# Interface mutations in a nanobody designed against an ArsR-type protein

The target was an HTH arsR-type domain-containing protein from Anaerolineaceae.

Target sequence: MPENDLKPVFDVNDLQTMKVLVSRLRLKVLRVLIDQPSTIREVARELNIPPNRLYYHFSLLEQCGAIRVVETRLIAGILENRYRAVARKYQVKPDLLEEELGENTPVAKQSSLPSVEQEKSL

Starting nanobody, numbered sequentially: QVQLVESGGGLVQAGGSLRLSCAASGFTLSNYSVRWYRQAPGKEREWVAAISAIGGHTYYADSVKGRFTISRDNAKNTVYLQMNSLKPEDTAVYYCNVKVPRPGYPPDTYWGQGTQVTVSA

Folding the sequences together gives this model.
């Protein structure tokens, strides 16, 4: 069933996405999420690391669209997301570097993940 | 002040359409993935749709695939949820959600106040 929901390939079309995926830890997270839908705590257990080390990495993977939420549960008043990889393979488009060096304008984001100065009051 | 404000809810007959908006102030929404959730009376809040910050990838819960479309307009700092072919079971308060990553810490999580969608038979 999970395999039927995965597309065969996620094409990496921009350098910002490539930077997210060129990380040993984020690739380990992806490998777990290719195998099965998992919460951050479940992946942390699988990888034998504290969950706090994974929050930022899940955020980055989600920001580039490499993973998605597939289920949500309410645990002790807090929503807990279950994630899944979106594809079986993640591959770099063959001419990505040529596009990034100015032949085209495929890079939509020059940026970045700047921290936004924010208050928690809403 | 950082805020998310949903709008566009209302009463509509089954088969109808509504377009929800999630407008952000105090931060640049295009830097972040945006999610829509909904909560029907007596039920837990459930994820509905998401749009990524990079690449514009969109994802949907099975219950809404083919009927709902998430999009963003970065010039207006706004994300939309176009809801077509509405059914009574789509009746809920709809919320948008953004998580702002913080290296080494849990992300800051922001919710809007919600907008009511009511679909009559």
């Amino acid at each position: 069933m999970p395999e039927n929901d995965l597309k065969p390939v996620f094409d990496v079309n921009d350098l910002q996405t490539m930077k997210v995926l060129v990380s040993r830890l984020r690739l380990k997270v992806l490998r777990v999420l290719i195998d099965q839908p998992s919460t951050i705590r479940e992946v942390a257990r699988e990888l034998n690391i504290p969950p706090n080390r994974l929050y930022y990495h899940f955020s980055l993977l989600e920001q580039c669209g490499a993973i998605r939420v597939v289920e949500t549960r309410l645990i002790a008043g807090i929503l807990e997301n279950r994630y899944r990889a979106v594809a079986r393979k993640y591959q770099v488009k063959p001419d990505l570097l040529e596009e990034e060096l100015g032949e085209n304008t495929p890079v939509a984001k020059q940026s970045s993940l700047p921290s936004v100065e924010q208050e928690k009051s809403l | 002040q950082v805020q998310l404000v949903e709008s566009g809810g209302g009463l509509v007959q089954a088969g109808g359409s509504l377009r929800l908006s999630c407008a952000a102030s105090g931060f640049t929404l295009s830097n972040y993935s945006v999610r829509w959730y909904r909560q029907a009376p007596g039920k837990e809040r459930e994820w509905v749709a998401a749009i990524s910050a990079i690449g514009g990838h969109t994802y949907y819960a099975d219950s809404v695939k083919g009927r709902f479309t998430i999009s963003r307009d970065n010039a207006k700092n706004t994300v939309y949820l176009q809801m077509n072919s509405l059914k009574p079971e789509d009746t809920a308060v709809y919320y948008c959600n953004v998580k702002v990553p913080r290296p080494g810490y849990p992300p800051d999580t922001y919710w809007g106040q919600g907008t009511q969608v009511t679909v009559s038979a």

All structures and binding changes described here were computed rather than measured.

## Loop contacts with the target's aromatic residues

In the P106S+Y110M mutant, the predicted interaction with the target was greatly weakened. In the binder's CDR3, Pro106 had rested against target Tyr55, whereas Tyr110 had no consistent partner. The mutant could not be placed reliably on the target. A small, polar serine may have covered the aromatic ring poorly, although its effect could not be separated from that of Y110M. The starting sequence remained the working design.

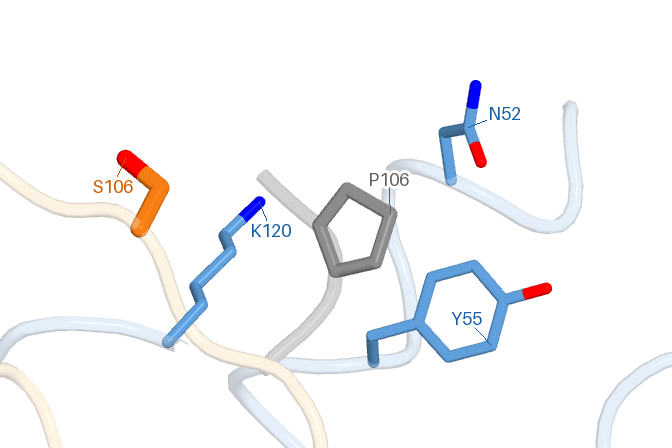
P106S laid onto the working design's pose near target Asn52, Tyr55 and Lys120, with the old side chain gray, the new one orange and target residues blue. Dashes in these pictures mark polar contacts in a single prediction; a bond that most other predictions lack is treated as absent in the text.

The H57Y mutation reduced predicted affinity. His57, in the binder's CDR2, had lain against target Phe10 and Gly65, but tyrosine gave no well-defined complex. Its longer side chain may have been difficult to accommodate beside these residues, and histidine was retained.

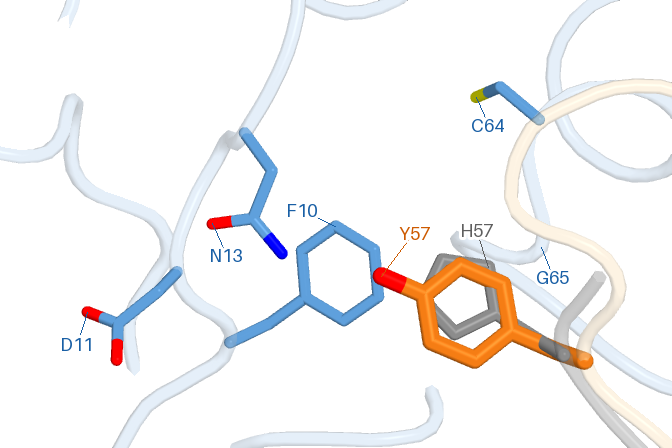
H57Y beside target Phe10, Cys64 and Gly65.

H57F, at the same position, also hurt predicted binding. Its contacts with target Phe10 and Gly65 could not be established. Because phenylalanine lacks the tyrosine hydroxyl, that group alone could not explain both losses, which suggested that the site preferred the smaller, more polar ring of histidine.

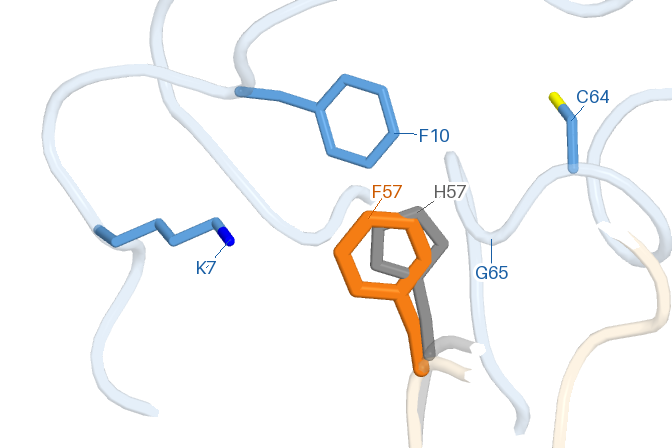
H57F with target Lys7, Phe10, Cys64 and Gly65.

## Hydrogen bonds and packing across the CDRs

For this binder, S33E+D108G severely hindered modelled binding. Ser33 in CDR1 had formed a hydrogen bond with the backbone of target Glu62, while Asp108 in CDR3 had no stable contact. The mutant's orientation was uncertain. Glutamate cannot normally donate such a bond and might have been repelled by Glu62, but glycine could also have loosened CDR3.

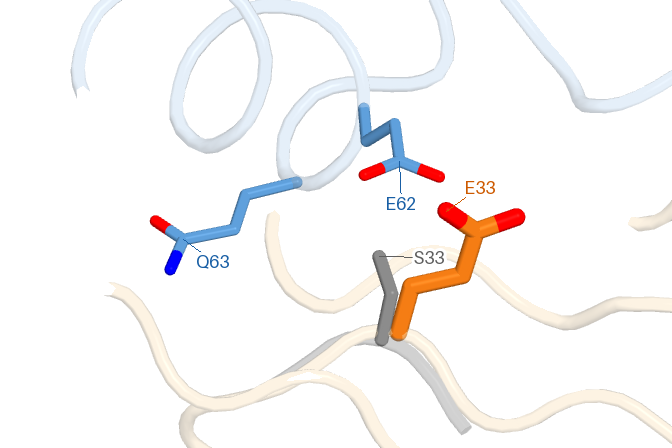
S33E next to target Glu62 and Gln63.

In the P103T+Y110W mutant, the computed interaction was much weaker. Binder Pro103 had packed against target Tyr56, and binder Tyr110 had made no lasting contact. No dependable arrangement emerged after mutation. Either a branched threonine in place of the proline ring or the bulk of tryptophan might have reshaped CDR3.

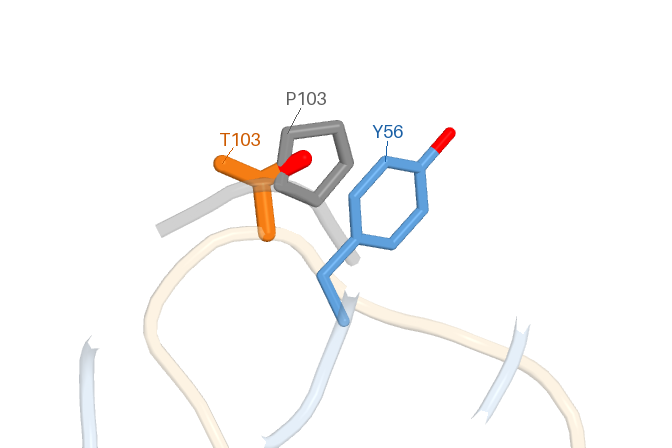
P103T beside target Tyr56.

The Y59I mutation sharply reduced predicted affinity. Tyr59 in CDR2 had hydrogen-bonded to the backbone of target Gly65 while lying against Gly65, Arg68 and Val86. With isoleucine, the binding geometry was unresolved. This side chain offers neither a hydroxyl nor a broad, flat ring, so both the polar and the packing roles were probably compromised.

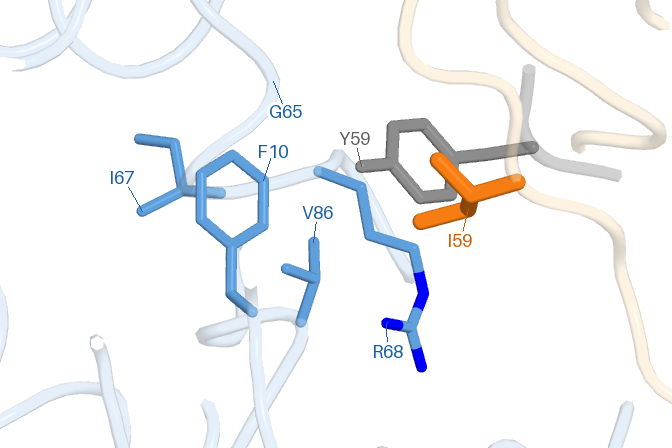
Y59I among target Gly65, Arg68 and Val86.

The next mutant, I54V+H57T, badly hurt predicted binding. Binder Ile54 had nestled against target Gln16, Gln63 and Cys64, with a main-chain hydrogen bond to Gln63, and binder His57 had met target Phe10 and Gly65. The new contacts were uncertain. Shortening both side chains may have left CDR2 loosely packed, although the share of each mutation was unknown.

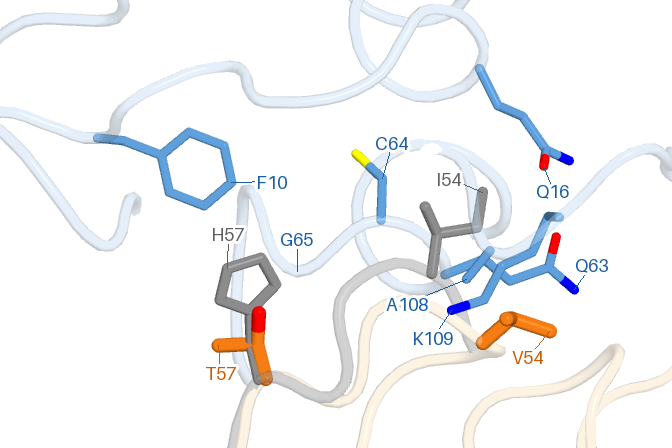
I54V+H57T overlaid on the working design's pose, near target Phe10, Gln16, Gln63, Cys64 and Gly65.

For this nanobody, N31W+Y105H strongly hindered computed binding. Binder Asn31 and Tyr105 had only grazed target Gln63 and Tyr55, respectively, and the mutant had no trustworthy placement. Such marginal contacts did not explain so large a loss. The working design was still the starting sequence.

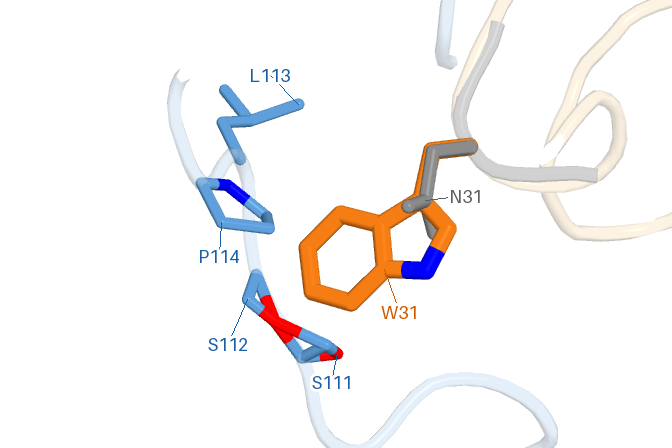
N31W superimposed on the working design's pose, with target Ser111, Ser112, Leu113 and Pro114.

## Along the target helix from Tyr55 to Cys64

In the P103R+P106M mutant, the predicted interaction was strengthened. The binder kept the same partners, with Arg103 against target Tyr56 and Met106 against target Tyr55. Long, flexible side chains may have covered these rings better than the prolines had, or the loop may have settled more easily without their constraints. Neither mutation could be credited alone, and both were carried into the working design.

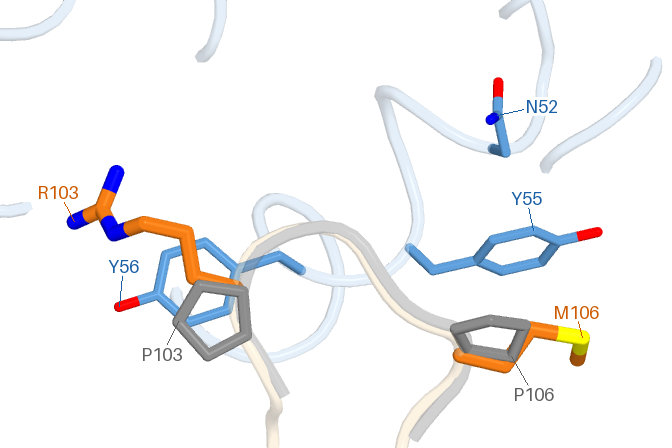
P103R+P106M with target Asn52, Tyr55 and Tyr56.

The N31T mutation was essentially neutral with respect to predicted affinity. Like asparagine before it, binder Thr31 only brushed target Gln63. The result was consistent with a peripheral position that accepted another small polar residue, and the mutation was not kept.

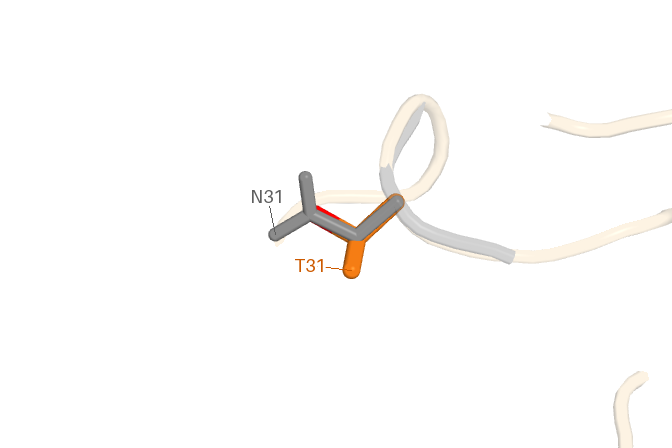
N31T, with no target residue near enough to be drawn.

A further pair, I54V+R102I, greatly hurt modelled binding. Binder Ile54 had engaged target Gln16, Gln63 and Cys64, whereas binder Arg102 had scarcely reached target Tyr56. No reliable complex was obtained. Both mutants containing Val54 had now fared poorly, suggesting that isoleucine's extra carbon mattered, but each carried a second mutation that could have been responsible.

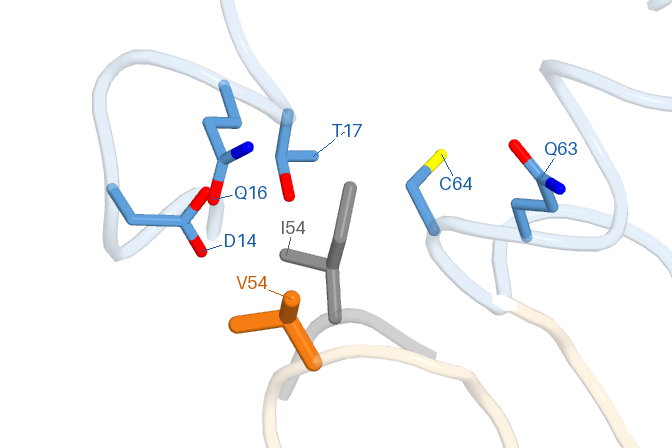
I54V laid onto the working design's pose, near target Gln16, Thr17, Gln63 and Cys64.

For this binder, S52N severely hindered predicted binding. Ser52 in CDR2 had made only light contact with target Glu62, Gln63, Cys64 and Gly65, and the asparagine mutant could not be positioned with confidence. Serine's proximity to this whole stretch suggested a confined space, in which a larger amide might have pushed the loop away.

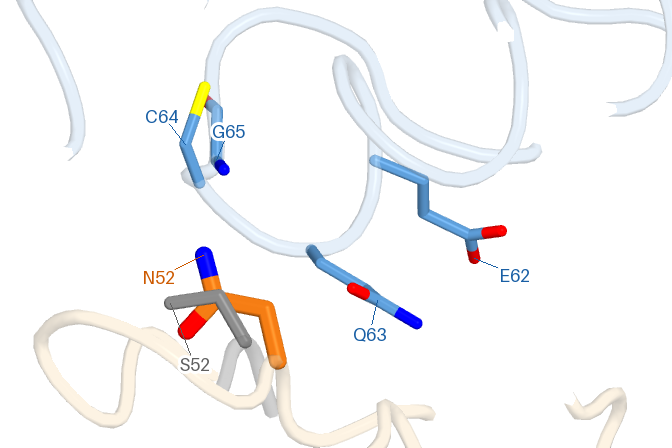
S52N facing target Glu62, Gln63, Cys64 and Gly65.

In the I54Y+P101A mutant, the computed interaction was greatly weakened. Binder Ile54 had fitted against target Gln16, Gln63 and Cys64, and binder Pro101 against target Tyr56, Ser59 and Gln63. The mutant's binding mode was unclear. Tyrosine may have crowded the first site, or alanine may have removed packing and rigidity from the second. The working design continued to carry only P103R+P106M.

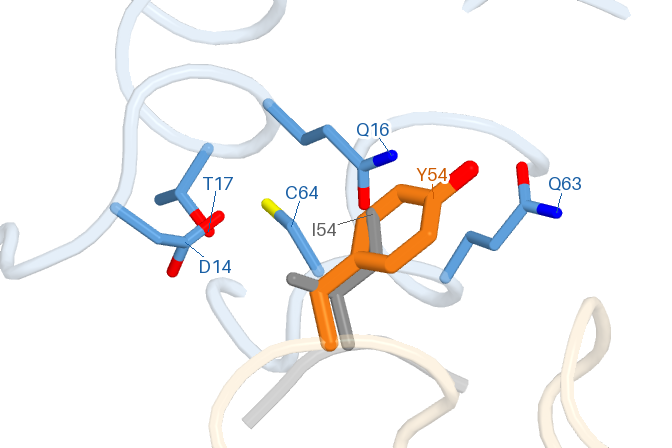
I54Y among target Asp14, Gln16, Thr17, Gln63 and Cys64.

## The tip and base of CDR3

The R103E mutation enhanced predicted affinity. Binder Glu103 lay against target Tyr56, as arginine had, so a positive charge was evidently unnecessary there. Both residues have a flexible stretch of methylene groups that can rest on an aromatic ring. The unchanged contact did not explain why glutamate was preferred. Glu103 entered the working design alongside Met106.

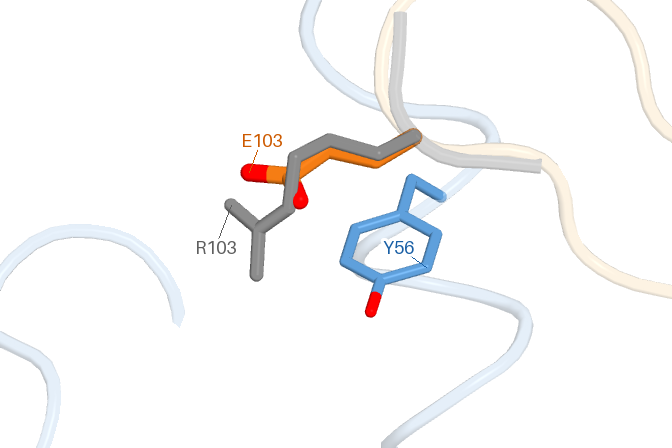
R103E beside target Tyr56.

At the same site, E103V badly hurt predicted binding. Glutamate had contacted target Tyr56, whereas valine left the complex poorly defined. Like the threonine tried earlier with Y110W, valine branches close to the backbone, which proline, arginine and glutamate do not. That shape may have suited the loop poorly, and Glu103 was retained.

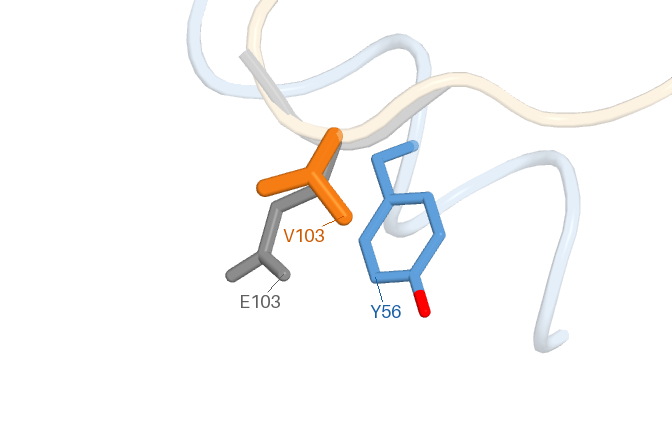
E103V next to target Tyr56.

For this binder, M106R was approximately neutral in modelled binding. Arg106 preserved methionine's packing against target Tyr55 and added a hydrogen bond to it. The cost of removing water from a charged group may have offset the new bond. Either long side chain appeared acceptable, and Met106 stayed in the working design.

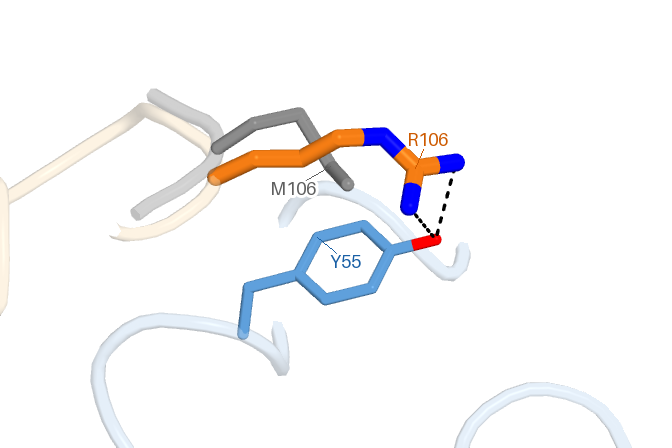
M106R with target Tyr55.

In the K99I mutant, the predicted interaction was greatly strengthened. Lys99, at the base of CDR3, had lightly touched target Gln63, Asn81 and Tyr83, and Ile99 likewise only skimmed target Ser59 and Gln63. The clearer changes occurred elsewhere. Binder Ser33 gained a backbone hydrogen bond to target Gln63, binder Arg35 gained a hydrogen bond to target Tyr83, and binder Pro101 extended its packing to target Leu60.

A backbone hydrogen bond between binder Asn31 and target Gln63 was lost, but so was a close approach of like charges between binder Asp62 and target Asp5. Replacing a long, charged residue that formed no salt bridge with the target by a compact hydrophobic one may have let the surrounding surfaces fit more closely. The mutation was adopted.

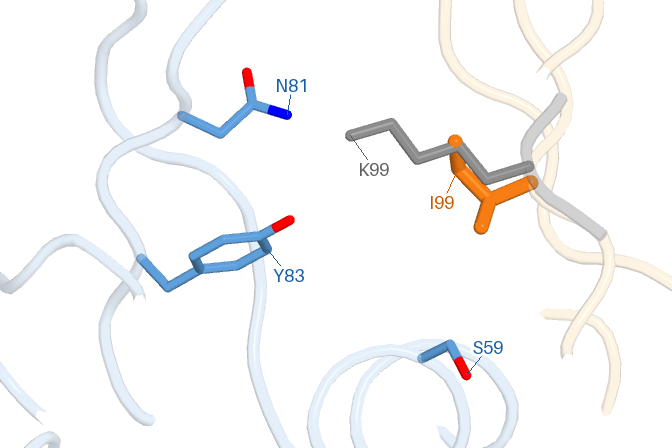
K99I near target Ser59, Asn81 and Tyr83.

## The interface as a whole

The best design carried K99I+P103E+M106 in place of the original lysine and two prolines. It had a confidently modelled interface and was predicted to bind far better than the starting nanobody.

Final sequence: QVQLVESGGGLVQAGGSLRLSCAASGFTLSNYSVRWYRQAPGKEREWVAAISAIGGHTYYADSVKGRFTISRDNAKNTVYLQMNSLKPEDTAVYYCNVIVPREGYMPDTYWGQGTQVTVSA

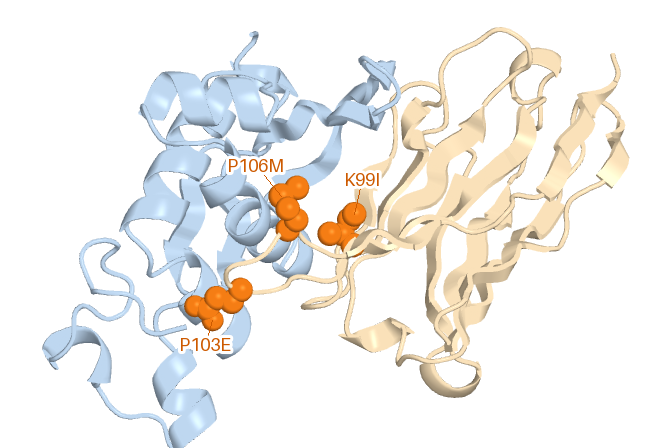
The final complex, with the target pale blue, the binder pale orange and the side chains of K99I+P103E+P106M as orange spheres.

The predictions favored a binder that fitted closely around target residues Glu62 to Gly65. In CDR2, this meant a small serine at 52, backbone hydrogen bonds from Ala53 and Ile54 to target Gln63, a compact histidine at 57, and a tyrosine at 59 able both to pack and to hydrogen-bond. In CDR1, Ser33 bonded to target Glu62 and Gln63, while Arg35 supplied a positive partner for Glu62. Framework residues Tyr37, Glu44, Trp47 and Trp111 contacted the target's strands, although they were never varied.

In CDR3, the predictions favored hydrophobic isoleucine over lysine at 99, glutamate at 103 against target Tyr56, and a long side chain such as methionine or arginine at 106 against target Tyr55, with binder Pro101 and Pro107 completing the packing. They argued against enlarging Ser52, placing larger aromatic rings at 57, exchanging Tyr59 for an aliphatic residue, or putting a short, branched side chain at 103. More tentatively, since these mutations were only tried in pairs, they also disfavored an acidic residue at 33 and changes in the size of Ile54.